# Design review: a minibinder for a PepSY-like protein

Target, a putative beta-lactamase-inhibitor-like PepSY-like domain-containing protein from the Bacteroidota/Chlorobiota group: MVAKTDEKNVPAKVVSALTSKYPKAHHVKWDKEKGNKYEATFRDADRKHSILFEADGTIVETEVSIPVEELPETVRQYVAKNYRSQNITEAAKITDIAGVVTYEAEVGGKDLLFDVSGNPLPGSR

Starting binder, 91 residues: DDDDEEVPPEFIAELQRLFEAVVAEASRLPPEDFERYTRLMQEFRRRVREMRARRGIKNEYLRRRFRRLAVREWIERYKEYQRYQRLRRRQ

Modelled complex:
């Protein structure tokens, strides 16, 4: 079952990793994930964040909601060309453990994924 | 934003079962068939929207959570596909 978990059930190393990196995080919610992982969702600097942690506090993946204007121009141009009557309704920057960036743009209820150069990943349509 | 809207636990369980079933189906696809994998994930998103709409559930936390799960599976599968492509070039 996908369920929120209380912070007291989150390993101390994970809570410490969050508070060290984002000391001003607020509205923090925790979910226990598959593989003994923990996900924090929170607000910081007027942006929505999520971080997936291993139980030892290692960050596996981060996501931050971004304004459409912060998407690479190539992403915005791709959407304008291929989805002409539709607007980007959500945007996010996703970073994995190796520092590899993927951008996400929601258009017409679909998730479009792009690499750091703004090239669409296969199946982004 | 209705992040804290109360949602029936049975509805959450239903969404989780759907997600797990879609992931299980996707795991049976050969690694080179990334296009069909993508269609499964987009269909999951569509069904989630329909199920929420039929019940009038507007919980944005729930919507965003299942989006993150689906996107995460998509990214991980794409990495597997790229690895497969690299191995084929070396053979």
């Amino acid at each position: 079952m996908v369920a929120k978990t209380d912070e007291k059930n989150v390993p101390a190393k994970v809570v410490s990793a969050l508070t060290s990196k984002y000391p001003k995080a607020h509205h923090v919610k925790w979910d226990k994930e598959k593989g003994n992982k923990y996900e924090a969702t929170f607000r910081d600097a007027d942006r929505k964040h999520s971080i997936l942690f291993e139980a030892d506090g290692t960050i596996v993946e981060t996501e931050v909601s971004i304004p459409v204007e912060e998407l690479p121009e190539t992403v915005r141009q791709y959407v304008a060309k291929n989805y002409r009557s539709q607007n980007i309704t959500e945007a996010a920057k996703i970073t994995d453990i190796a520092g590899v960036v993927t951008y996400e743009a929601e258009v017409g209820g679909k998730d479009l994924l792009f690499d750091v150069s703004g090239n669409p990943l296969p199946g982004s349509r | 934003d209705d992040d804290d809207e109360e949602v029936p636990p049975e509805f959450i369980a239903e969404l989780q079962r759907l997600f797990e079933a879609v992931v299980a189906e996707a795991s049976r696809l050969p690694p080179e068939d990334f296009e069909r994998y993508t269609r499964l994930m987009q269909e999951f998103r569509r069904r989630v929207r329909e199920m929420r709409a039929r019940r009038g559930i507007k919980n944005e936390y729930l919507r965003r959570r299942f989006r993150r799960l689906a996107v995460r599976e998509w990214i991980e599968r794409y990495k597997e596909y790229q690895r497969y492509q690299r191995l084929r070039r070396r053979q």

The site spanned the target's strands, with acidic residues such as D31, E33, E106 and D111 and nonpolar I94 and L113, and reached the loop from L121 to S124. The binder faced it mainly with helices 2 and 3. All structures and effects were computed from a model's predictions, not measured. Each round was compared with the reference, the best design up to then.

## Helix 2 and the target's G109 to D111

Round 1 made R49K, which was predicted to increase affinity. The binder's R49, in helix 2, had hydrogen-bonded to the backbone of target G109, while lysine held no lasting contact. The contacts did not explain the gain. R49K entered the reference.

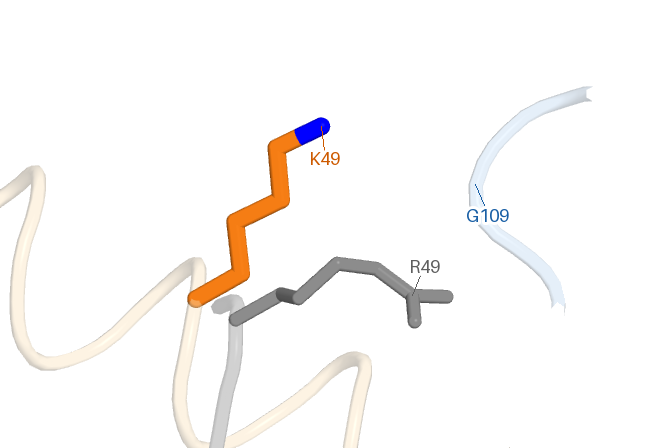
R49K near target G109, with the old side chain gray, the new one orange and target residues blue. Here and below, any dashes link polar atoms that lie close in one sampled model; the discussion ignores those that don't recur across predictions.

Round 2 tried Q42E+R45E, and modelled binding fell sharply. The binder's Q42 had rested against target K110 and hydrogen-bonded to the D111 backbone, while R45 formed salt bridges with E106 and D111. E42 only grazed the target, and E45 put a negative charge beside D111. Repulsion plausibly contributed, though the changes were not separated.

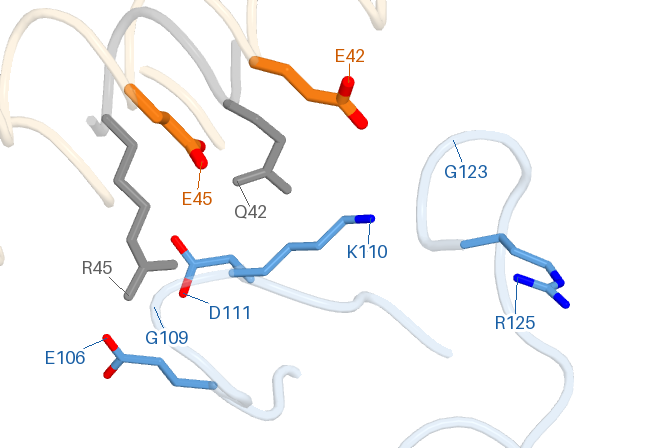
Q42E+R45E with target E106, K110 and D111.

## Helix 3 and its flanks

In round 3, the E20G+Y78F variant was predicted to reduce affinity. The binder's E20, in helix 1, had only brushed target M1, and F78 in helix 3 lay against L121 and P122 just as tyrosine had. Glycine may have destabilized its helix, and binder R45 lost its salt bridge to E106, but neither change could be blamed alone.

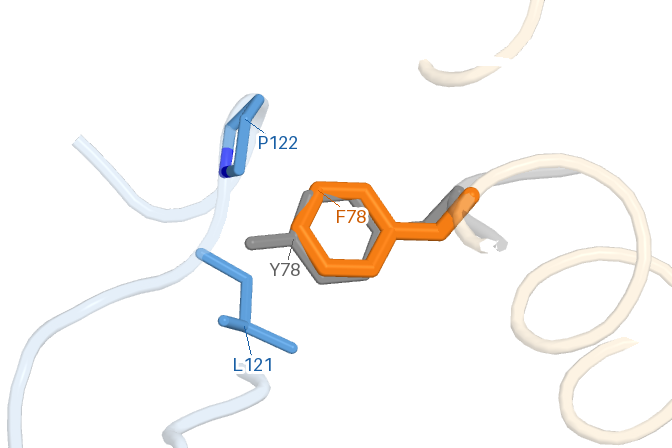
Y78F with target L121 and P122.

Round 4's R65E had a strongly unfavorable computed effect on binding. The binder's R65 had formed salt bridges with target D31, E33 and E39. Glutamate still touched V2 but faced those acids with their own charge, suggesting that this patch needed a positive partner.

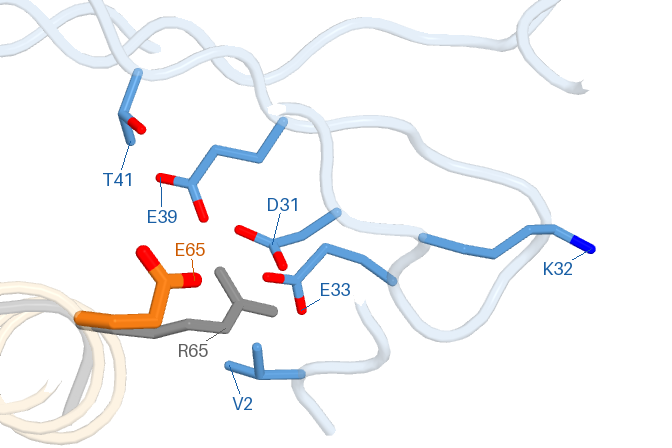
R65E with target V2, D31, E33 and E39.

Given K79H in round 5, the binder was expected to bind worse. Its K79 had formed a salt bridge with target D96. Histidine, shorter and mostly uncharged at neutral pH, kept no regular contact, so the missing ion pair was the likely cost.

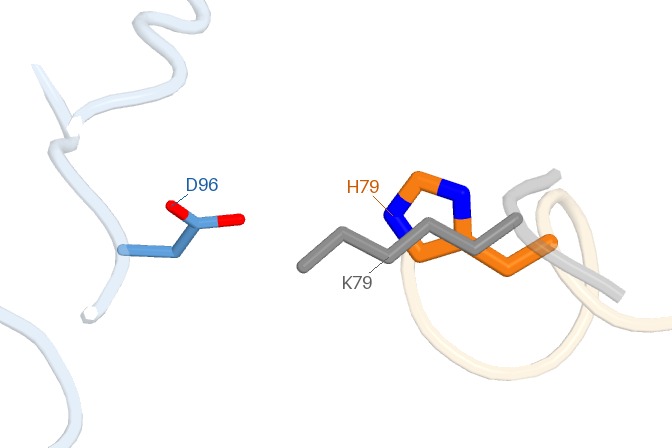
K79H with target D96.

## Nonpolar contacts and the target's C-terminal loop

With E35Q in round 6, predicted affinity stayed about the same, and the reference was retained. The binder's E35, in helix 2, had paired with target R125, whereas glutamine merely skimmed G123. That salt bridge to the chain's end apparently added little.

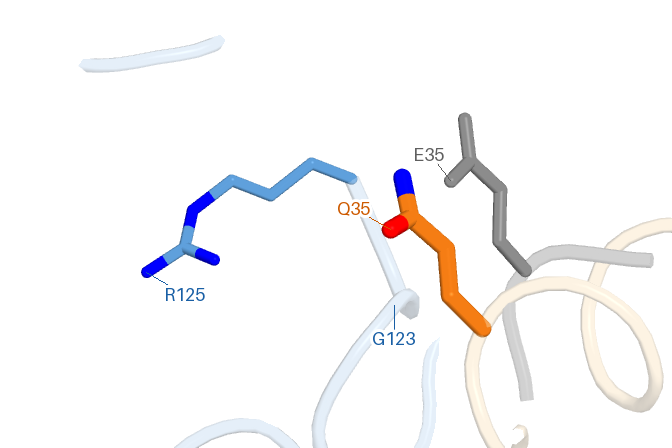
E35Q with target G123 and R125.

Round 7 brought Q16L+I75Q, and computed binding dropped steeply. The binder's Q16 had touched target M1 and V2 and hydrogen-bonded to the V2 backbone, which a leucine side chain cannot do. Its I75 had nestled against I94 and T102, packing that polar glutamine largely gave up. Either loss could have mattered.

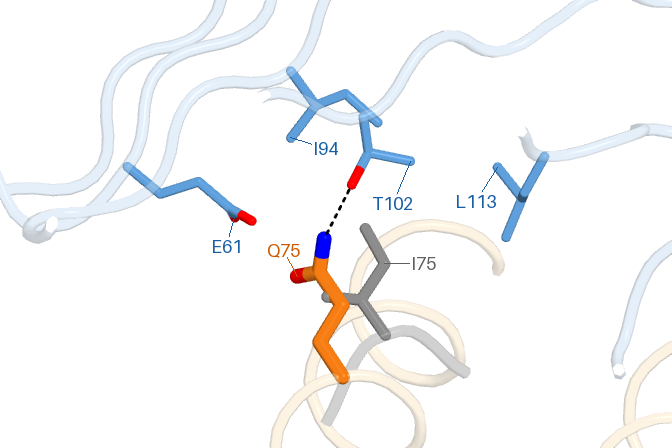
I75Q with target E61, I94 and T102.

The I12K+F34Y variant of round 8 lowered predicted affinity. The binder's I12, in helix 1, had been marginally in contact with target V2, and lysine lost that. In helix 2, Y34 kept the ring against P122 and added a hydrogen bond to its backbone. These contacts did not account for the decline, though K12 might have disturbed the binder's own packing.

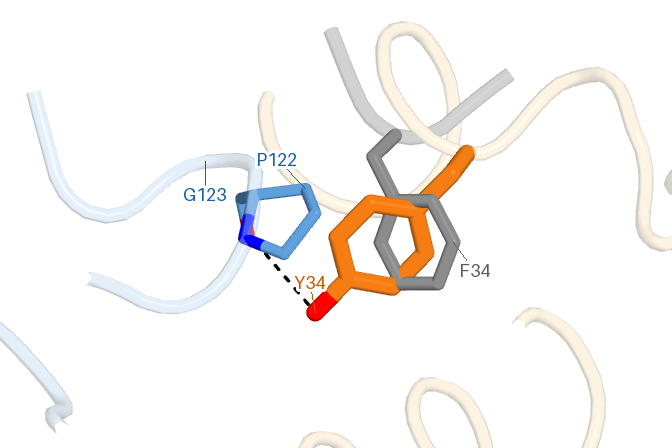
F34Y with target P122 and G123.

In round 9, the modelled effect of Q42N+Y78R was strongly unfavorable. The binder's shorter N42 hydrogen-bonded to the backbone of target G123 instead of D111, and R78 gave up the aromatic packing on L121 and P122. Both positions lost their original partners, so the cost could not be apportioned.

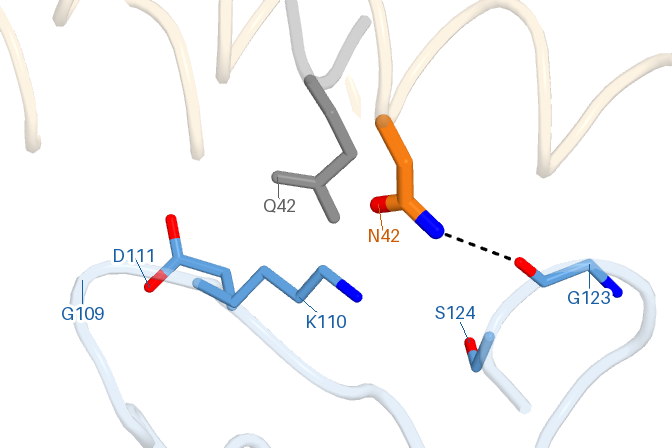
Q42N with target K110, D111 and G123.

## Around the target's charged strands

Given Y61R in round 10, the binder was predicted to bind far worse. Its Y61, in helix 3, had lain against target K29 and T41 and hydrogen-bonded to D31. The variant could not be placed reliably on the target, leaving arginine's contacts unknown. Losing the ring and bringing positive charge near K29 were possible causes.

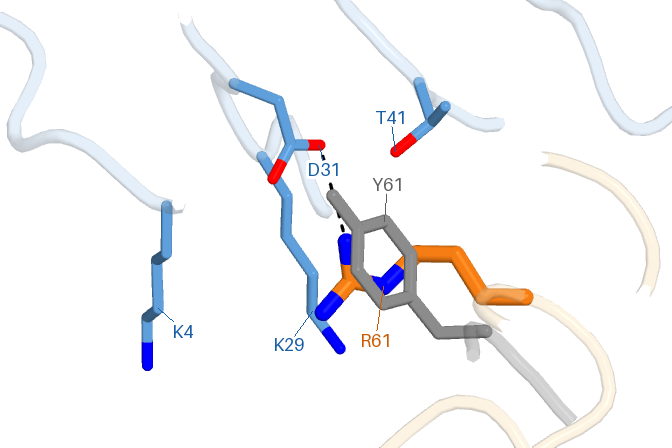
Y61R with target K29, D31 and T41.

Round 11 tested F34R+R45S, and expected affinity decreased greatly. The binder's R34 still leaned on target P122, but S45 lost the salt bridges to E106 and D111 and the hydrogen bond to G109. As in round 2, removing R45 was a plausible cause, but again it was not isolated.

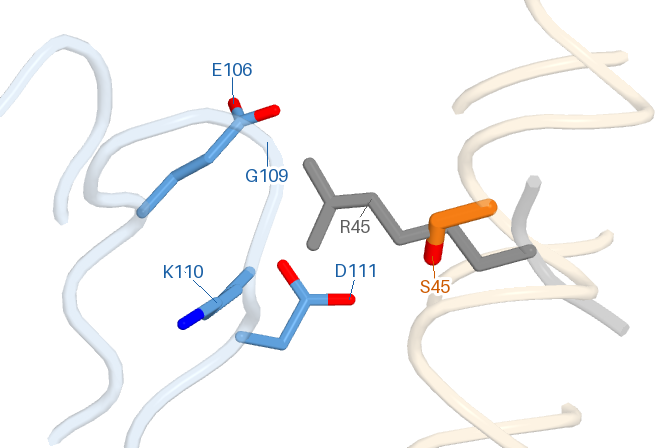
R45S with target E106, G109 and D111.

With E76Q in round 12, modelled binding went up. Neither residue at this helix 3 position kept contact with the target, and elsewhere binder R45 shifted its packing from D111 to G109. Removing a negative charge near an acidic surface may have helped at a distance, although the direct contacts gave no clear explanation. E76Q joined R49K in the reference.

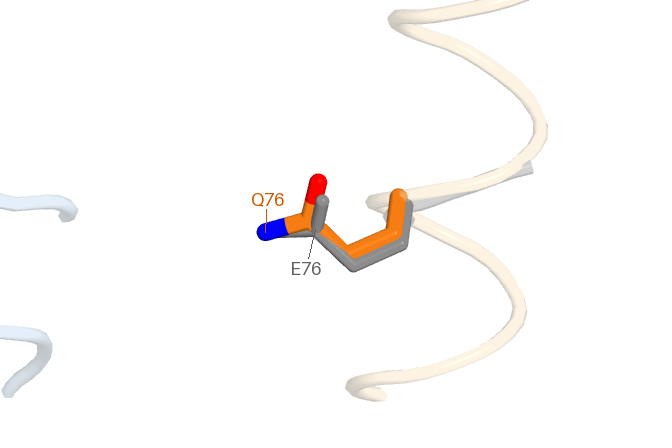
E76Q, with no target residue close enough to be drawn.

The Q42R variant of round 13 reduced computed affinity sharply. The binder's R42 made only glancing contact with target G123 and R125, abandoning K110 and the D111 backbone. Binder R45 also lost its salt bridge to E106, and T38 its hydrogen bond to G123. This single change suggested that glutamine's fit supported its neighbors too.

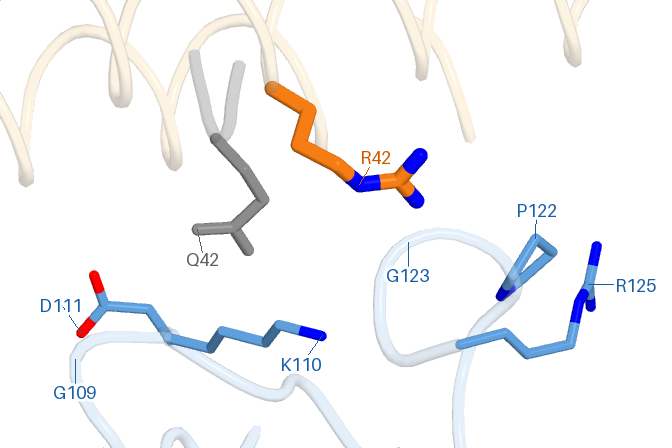
Q42R with target K110, D111, G123 and R125.

Round 14's R65V had a markedly unfavorable predicted effect. Valine kept the binder's contact with target V2 but could not form the salt bridges to D31 and E33. Read alongside R65E, this implied that losing arginine was costly even without added repulsion.

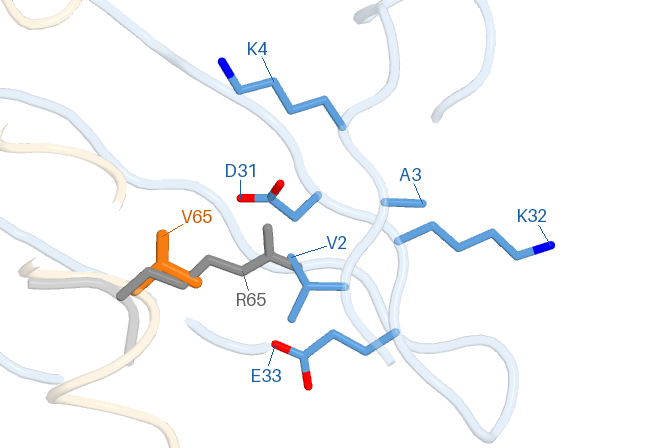
R65V with target V2, D31 and E33.

Given Q42F in round 15, the binder was expected to bind much worse. The ring scarcely met target D111 and G123 and could not supply the backbone hydrogen bond. The same R45 and T38 bonds disappeared as with Q42R. Every replacement at 42 had lost the bond to D111, pointing to a need for glutamine's particular reach and amide group.

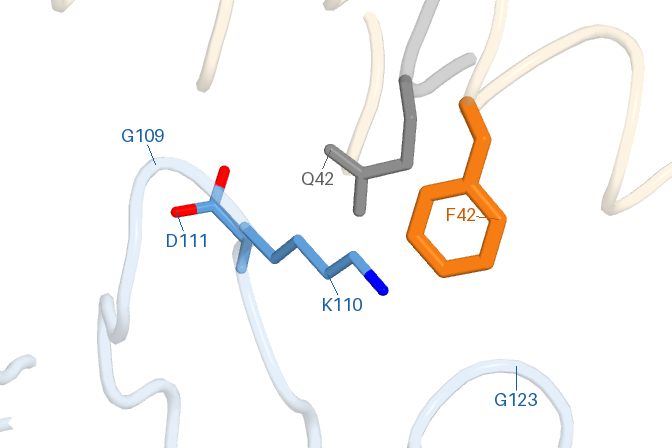
Q42F with target K110, D111 and G123.

Round 16 combined M41F+W74R, and predicted affinity increased. Binder position 41, in helix 2, had no persistent target contact with either residue. In helix 3, W74 had covered target D111, L113, G123 and S124 and hydrogen-bonded to the P122 backbone. R74 kept L113 and hydrogen-bonded to the D111 backbone instead, while R45 regained its packing on D111. Positive charge may have suited this acidic neighborhood, or F41 may have firmed up the binder's fold. Both changes were kept, with neither credited alone.

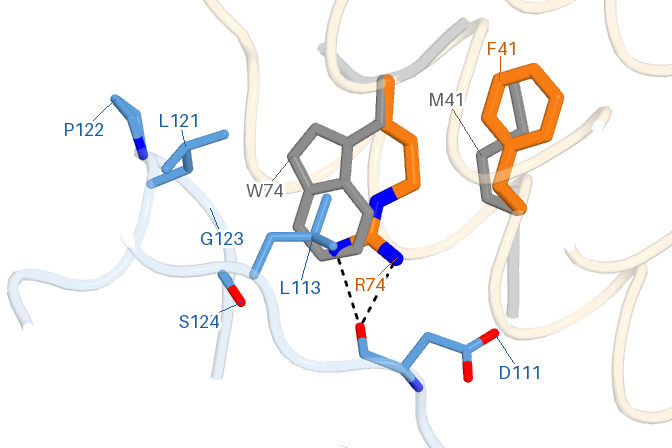
M41F+W74R with target D111, L113, P122, G123 and S124.

## The resulting complex

The best design carried M41F+R49K+W74R+E76Q. It was predicted to bind far better than the starting binder, with a confidently modelled interface.

Its sequence: DDDDEEVPPEFIAELQRLFEAVVAEASRLPPEDFERYTRLFQEFRRRVKEMRARRGIKNEYLRRRFRRLAVRERIQRYKEYQRYQRLRRRQ

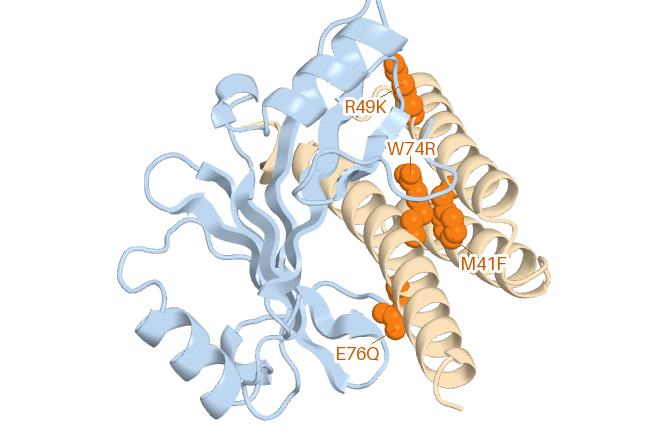
The whole final complex, with the target pale blue, the binder pale orange and side chains that differ from the start as orange spheres.

## What the target wants

The predictions favored long, positive binder side chains opposite the target's acids. Single changes supported R65 against D31 and E33, and K79 against D96. R45 against E106 and D111 had support only from paired changes. The binder's R63, R67, R68 and R72 also formed salt bridges but were never varied.

Charge alone was not enough. The models favored glutamine at binder position 42, bonded to the target's D111 backbone, and tyrosine at 61, against K29, D31 and T41. Arginine fared badly at both. On less direct evidence, they favored nonpolar I75 against target I94 and T102, and the aromatic F34 and Y78 against the loop at P122.

The predictions argued against replacing Q42 or Y61, putting acidic or short neutral residues at 45 or 65, and giving up the packing at 75 and 78. They left more freedom at 35, 49 and 76, and accommodated arginine at 74 alongside F41.